# Mutations in a minibinder against Tribolium odorant binding protein C14

The target is odorant binding protein C14 from Tribolium.

Target sequence: MNIYTCLVLVVIAASAQHLTEEQKNNWRKWSNECKVLIGVSQEAINKIRNNEFDSVDDKIKKHGLCFAKKASLADSSGNIIINQIKIKLKRVIEDDEEVDRIVTKCTIRKNTPEETTFETFRCLRENSSKFVPV

Starting binder sequence: QEEEELEEEMERLVEEGLELEGKQDETLEGEAKDDAPDVDEPEAFIAWVESRPPSETTPGQRLRARFLKVELAMQ

The predicted pose of the binder on its target:
Amino acid sequence: MNIYTCLVLVVIAASAQHLTEEQKNNWRKWSNECKVLIGVSQEAINKIRNNEFDSVDDKIKKHGLCFAKKASLADSSGNIIINQIKIKLKRVIEDDEEVDRIVTKCTIRKNTPEETTFETFRCLRENSSKFVPV
Amino acid sequence: QEEEELEEEMERLVEEGLELEGKQDETLEGEAKDDAPDVDEPEAFIAWVESRPPSETTPGQRLRARFLKVELAMQ
């Protein structure tokens, strides 16, 4: 068993088990569009996907907001669309009361849309290991 | 129709941007100073890029301006 095989299996298992091919393709499309628009590196994106939130800069927060708008998780003004968050969480959480609890906990407005989006995604990730932002 | 042509153009621009990133060229972002408007002000960003000679913008900025023009046309 080599490290390449282990890393590939872990990544696929963590991000792909609960998404259809169309959902994965859309997710990739939106992320790539935002990489061009904002200019973040794939390495920065991968750190967020691996829960490395220690050294987050403004570019990655702008990327998160860009992605949220394209994925219909935020409106054009940068406000989180709570119903869309619920829809995405119900893909991986069967208990509607748990979904409602997580949404109420994680959708707290911050000072800017970028910060609001970042904290929402971080909170959702912490409360559901299968939620994959960006 | 016209929307499909715009979506195809957007896909071409994304592929072009990924190729620029793949070169890992420091001129994409590290050279430009931050006089540029934010991309969340698309018309201002486009105007800023188009008002400058190519030597004063990065390839990434020029690509973003083209990308934003397509997005505005799709609205």

All structures and changes in binding described here are computational predictions, and none has been confirmed by measurement.

## 1. Gly17Gln

Gln at position 17 (Gly17Gln) may render the binder less potent at binding the target than the template, meaning the best design so far, here the starting sequence. Binder Gly17, in helix 1, only grazes target Val36, and the variant has no reliable binding pose. Glycine has no side chain, so glutamine may crowd a close approach between the two proteins. The template is unchanged.

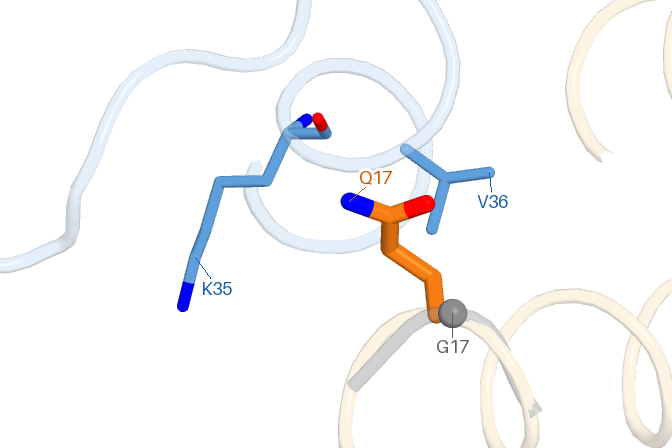
Gly17Gln laid onto the template's pose near target Lys35 and Val36, with the old residue gray, the new side chain orange and target residues blue. In every panel, a dashed line is a polar contact in that particular model; the text goes by what most predictions agree on, which may be fewer bonds.

## 2. Val14Ala

Following Val14Ala, the binder is predicted to bind the target more weakly. Val14 in helix 1 rests against target Asn32 and Glu33, whereas the alanine variant cannot be placed with confidence. Removing two methyl groups probably leaves too little side chain to cover these residues. Val14 stays.

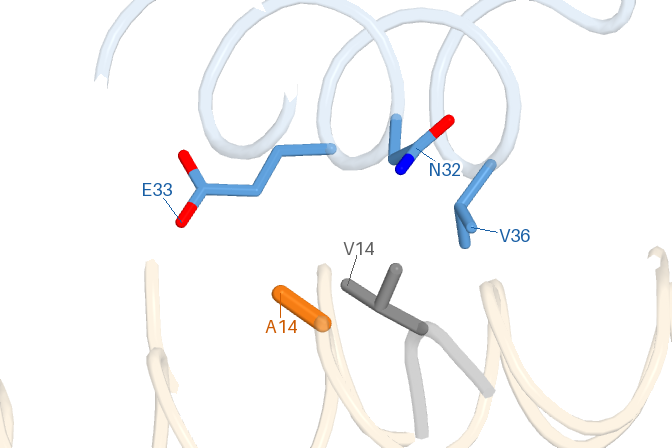
Val14Ala with target Asn32, Glu33 and Val36.

## 3. Met10Phe

Met10Phe is predicted to be affinity-reducing. Met10 in helix 1 lies against target Glu33, and no dependable pose emerges with phenylalanine. A rigid aromatic ring may fit beside this acidic residue less readily than a flexible chain. The mutation is discarded.

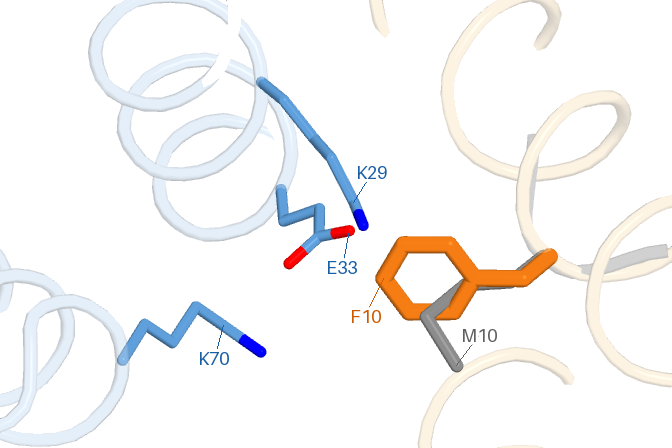
Met10Phe laid onto the template's pose, with target Lys29, Glu33 and Lys70.

## 4. Leu18Ala/Arg64Tyr

The Leu18Ala/Arg64Tyr variant loses predicted affinity. In the template, Leu18 in helix 1 contacts target Asn32, while Arg64 in helix 3 hydrogen-bonds to the backbone of target Val36 and Leu37 and leans on Leu37. The variant's pose is uncertain. Alanine offers less packing surface, and tyrosine lacks arginine's multiple hydrogen-bond donors, so either mutation could be responsible. Neither is kept.

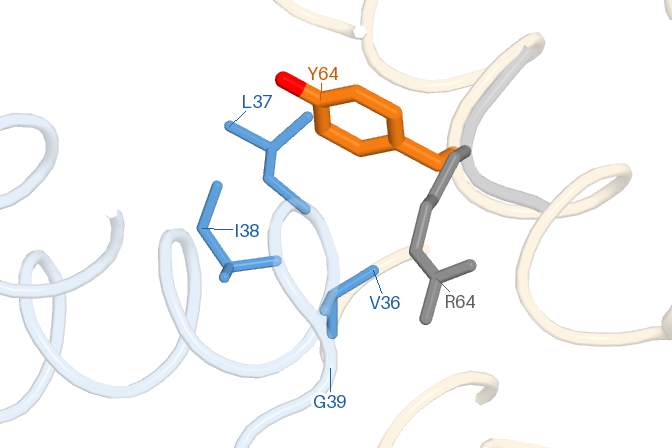
Arg64Tyr laid onto the template's pose, with target Val36, Leu37, Ile38 and Gly39.

## 5. Leu18Glu

Leu18Glu may leave the binder less potent than the template. Leucine sits against target Asn32, but the glutamate variant has no well-defined placement. A carboxylate is costly to remove from water, which may make it a poor substitute at a packed position. Leu18 is retained.

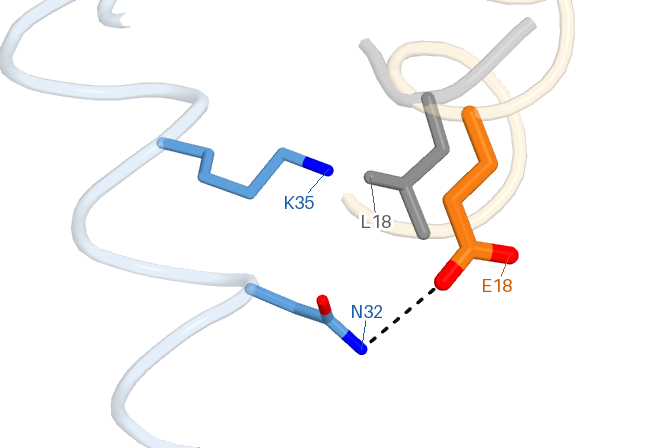
Leu18Glu with target Asn32 and Lys35.

## 6. Phe67Leu

After Phe67Leu, the binder is expected to bind more strongly. Phe67 in helix 3 contacts target Glu33 and Leu37, whereas Leu67 contacts Val36 and Leu37, exchanging a charged neighbor for a nonpolar one. Elsewhere, binder Leu18 now reaches target Val36, and binder Asp40 gains a salt bridge with target Lys62. The smaller side chain plausibly lets the binder settle more closely around the hydrophobic pair. This variant becomes the template.

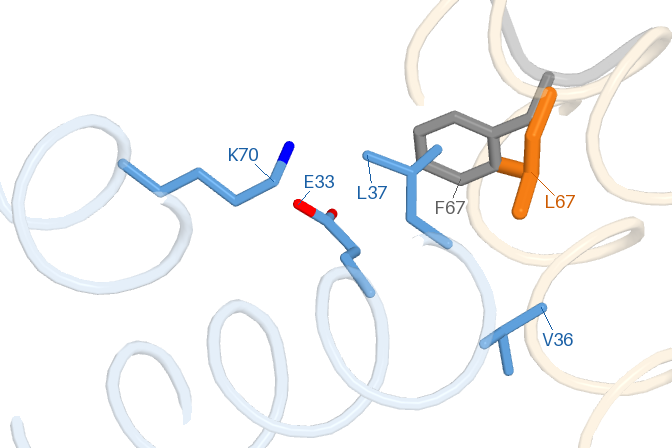
Phe67Leu with target Glu33, Val36, Leu37 and Lys70.

## 7. Met10Lys/Thr27Ala/Asp38Ser

Met10Lys/Thr27Ala/Asp38Ser is computed to be affinity-enhancing. Lys10 keeps methionine's packing against target Glu33 and adds a salt bridge to it, although it also brings a positive charge near target Lys70. Position 27 in helix 1 has no persistent target contact before or after, and Ser38 gives up the salt bridge that Asp38 makes from a binder loop to target Lys62.

Lysine's flexible, positively charged chain is a plausible source of the gain, but the three mutations are not tested separately. All are carried forward.

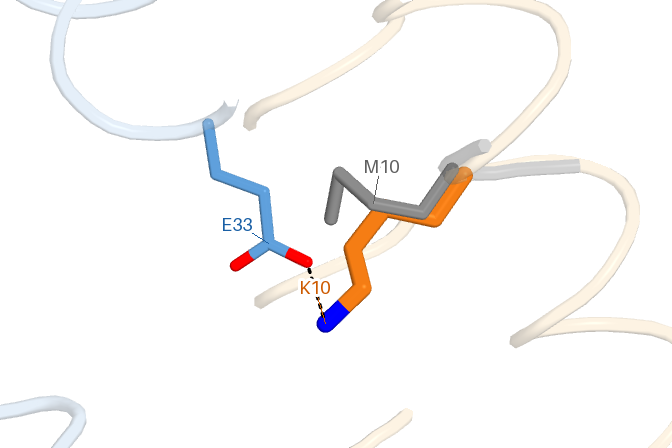
Met10Lys with target Glu33.

## 8. Glu71Ile

The Glu71Ile variant gains predicted affinity. Glu71 in helix 3 forms a salt bridge with target Lys70 but also lies near the like charge of target Glu33. Ile71 has neither interaction and instead contacts target Leu37, while binder Lys10 is no longer close to Lys70. Added nonpolar contact and relief of repulsion apparently outweigh the lost salt bridge. Ile71 enters the template.

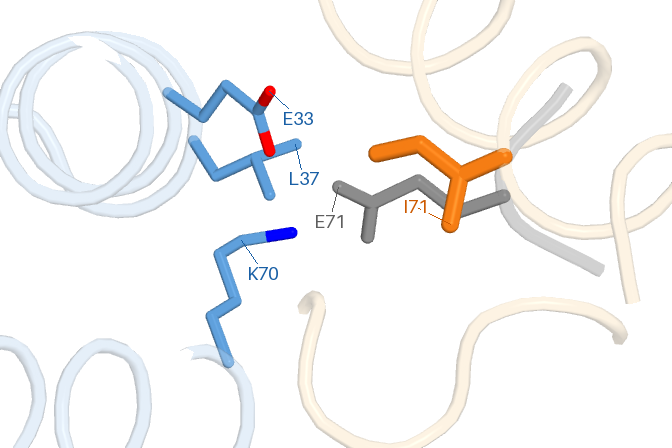
Glu71Ile with target Glu33, Leu37 and Lys70.

## 9. Glu3Gln/Gly17Gln

Glu3Gln/Gly17Gln may make the binder far less potent than the template. Glu3 in helix 1 has no lasting target contact, Gly17 lightly touches target Val36, and the variant yields no trustworthy pose. Gly17Gln is the likelier cause, since it is unfavorable alone in variant 1. Both mutations are dropped.

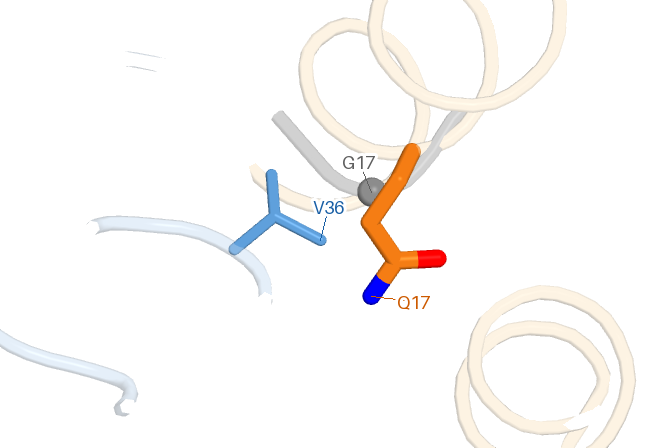
Gly17Gln with target Val36.

## 10. Leu18Glu

With Leu18Glu in the current template, the binder is predicted to bind much more weakly. Leu18 by now nestles against target Asn32, Lys35 and Val36. Glu18 makes only a hydrogen bond to Asn32 and forms no salt bridge with Lys35. That polar contact appears to be poor compensation for leucine's broad packing, in agreement with variant 5. Leu18 stays.

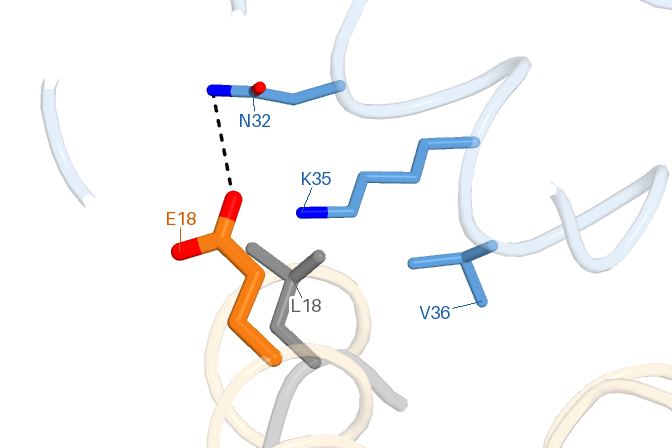
Leu18Glu with target Asn32, Lys35 and Val36.

## 11. Phe45Tyr

Phe45Tyr is predicted to be roughly affinity-neutral. Position 45 lies in helix 2, and neither ring makes steady contact with the target, so the added hydroxyl has no evident partner there. The template keeps Phe45.

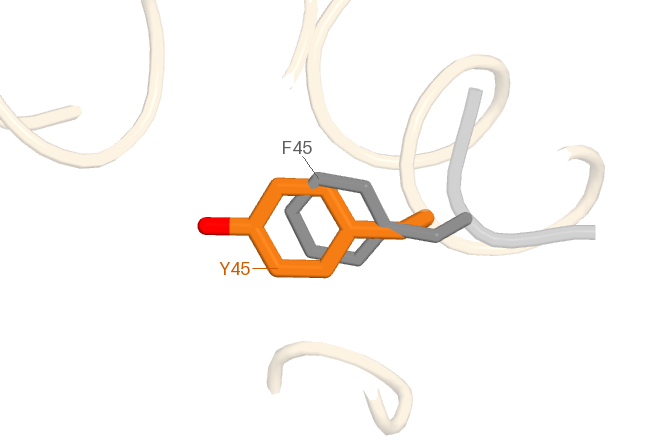
Phe45Tyr, with no target residue close enough to be drawn.

## 12. Glu21Gln/Met74Gln

The Glu21Gln/Met74Gln variant is expected to gain affinity. Glu21 in helix 1 forms a salt bridge with target Lys35, whereas Gln21 lies against that lysine and hydrogen-bonds to its backbone. The glutamine amide can donate a hydrogen bond to a backbone carbonyl, which a charged glutamate cannot, and this may seat the helix better. Position 74 in helix 3 has no consistent target contact in either form, though a contribution from it cannot be excluded. Both mutations join the template.

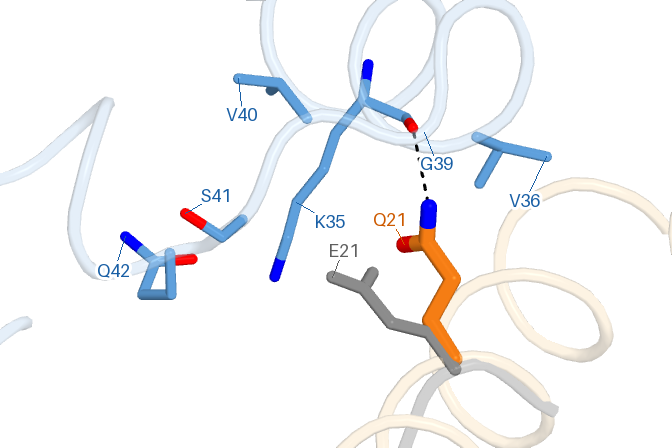
Glu21Gln with target Lys35, Val36 and the stretch from Gly39 to Gln42.

## 13. Val14Glu/Gln21Phe

Val14Glu/Gln21Phe may render the binder much less potent than the template. Glu14 still touches target Glu33, but it places one negative charge beside another and loses valine's contact with Asn32. Phe21 rests on target Val36 and gives up both the packing and the backbone hydrogen bond at Lys35. Binder Glu7 is no longer near the like charge of Glu33, which is evidently not enough to compensate. Either mutation could account for the decline, and neither is adopted.

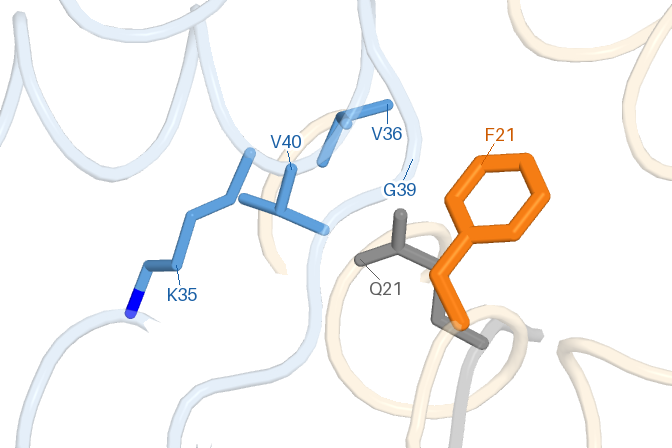
Gln21Phe with target Lys35, Val36, Gly39 and Val40.

## 14. Leu13Met/Gly17Gln/Leu18Glu

Following Leu13Met/Gly17Gln/Leu18Glu, modelled binding is far weaker. In template helix 1, Leu13 has no steady target contact, Gly17 skims target Val36, and Leu18 covers Asn32, Lys35 and Val36. The variant has no reliable pose. Gly17Gln and Leu18Glu are each unfavorable alone, so the result says little about Leu13Met. The template stands.

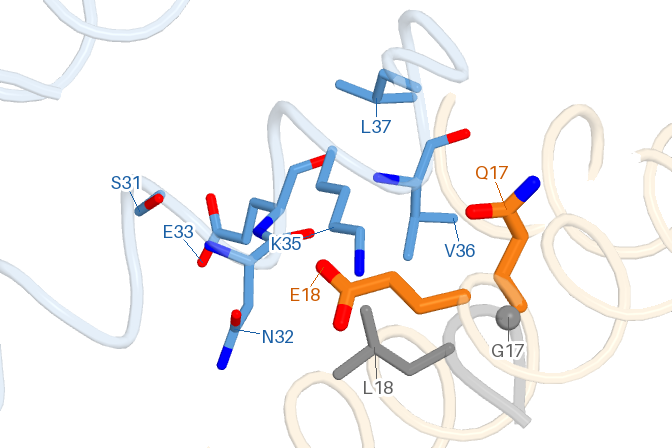
Gly17Gln and Leu18Glu laid onto the template's pose, with target Ser31, Asn32, Glu33, Lys35, Val36 and Leu37.

## 15. Gln1Ser/Gly17Gln

Gln1Ser/Gly17Gln is predicted to be strongly affinity-reducing. Gln1, at the binder's N-terminus, makes no lasting contact with the target, while Gly17 just reaches target Val36. The variant's placement is again uncertain, and crowding at position 17 is the more economical explanation. Neither mutation is retained.

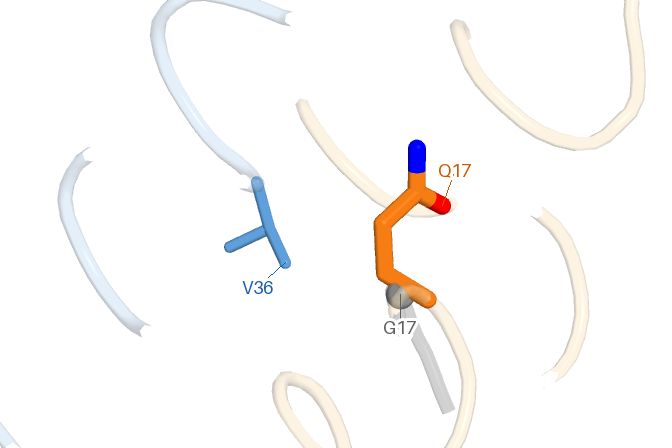
Gly17Gln with target Val36.

## 16. Gly17Gln

The Gly17Gln variant of the current template loses much of its predicted affinity. Glycine's slight contact with target Val36 gives way to a complex with no dependable pose. This single mutation is thus enough to produce a large decline like those of variants 9, 14 and 15. A position with little contact can still matter, presumably because it leaves room for the target. Gly17 stays.

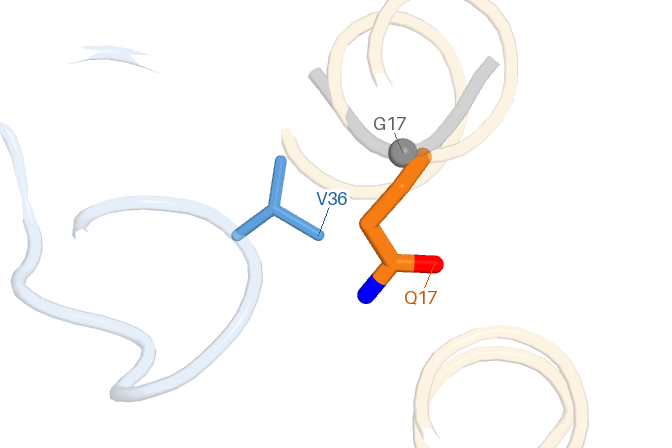
Gly17Gln with target Val36.

## 17. Glu11Ser

Glu11Ser is expected to leave the binder about as potent as the template. Glu11 in helix 1 only brushes target Lys29, and Ser11 has no persistent contact. The marginal interaction appears to contribute little, despite the opposite charges. The template is unchanged.

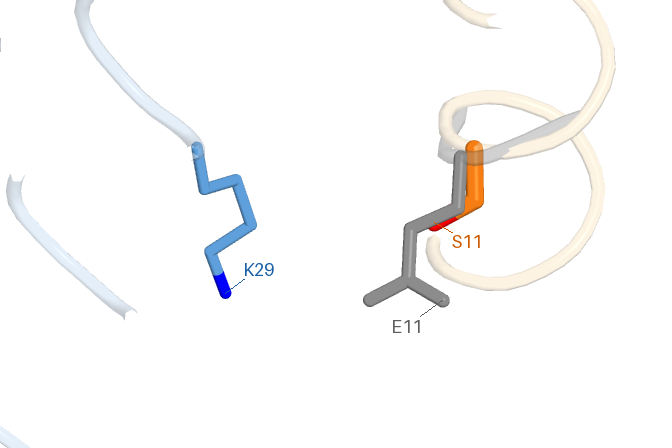
Glu11Ser with target Lys29.

## Best design

The best design is variant 12, which is predicted to bind far better than the starting binder and has a confidently modelled interface. It carries Met10Lys/Glu21Gln/Thr27Ala/Asp38Ser/Phe67Leu/Glu71Ile/Met74Gln.

Final binder sequence: QEEEELEEEKERLVEEGLELQGKQDEALEGEAKDDAPSVDEPEAFIAWVESRPPSETTPGQRLRARLLKVILAQQ

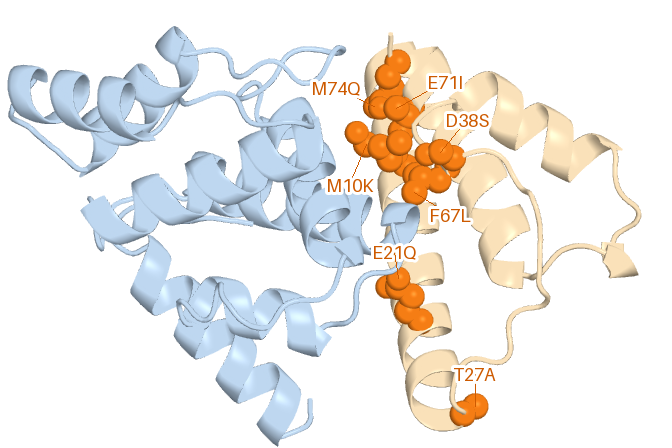
The whole final complex, with the target pale blue, the binder pale orange and the side chains that differ from the start shown as orange spheres.

## What the predictions favor

The predictions favor a binder that uses helices 1 and 3 to surround the target's helical stretch from Lys29 to Leu37. Target Val36 and Leu37 form its hydrophobic center and suit aliphatic partners at binder positions 18, 67 and 68, with leucine preferred to phenylalanine at 67. Isoleucine is preferred to glutamate at binder position 71, although its contact with Leu37 is not among the steady contacts of the final model. Binder Val14 and Leu18 also cover target Asn32, with Val14 extending to Glu33 and Leu18 to Lys35.

Around this center, the favored design supplies matched polar groups. Binder Lys10 pairs with target Glu33 and binder Glu7 with target Lys29, while binder Gln21 and Arg64 hydrogen-bond to the target backbone from Lys35 to Leu37. Positions 10, 21 and 64 support this picture less firmly, because lysine and glutamine arrive with other mutations and arginine is never replaced alone. Salt bridges are not always worth preserving, since those of binder Glu21, Asp38 and Glu71 are all lost in variants with better predicted binding.

The predictions argue for keeping glycine at binder position 17, where only glutamine is tested, and against alanine at 14, phenylalanine at 10 and glutamate at 18. Additional negative charge close to target Glu33 also appears best avoided.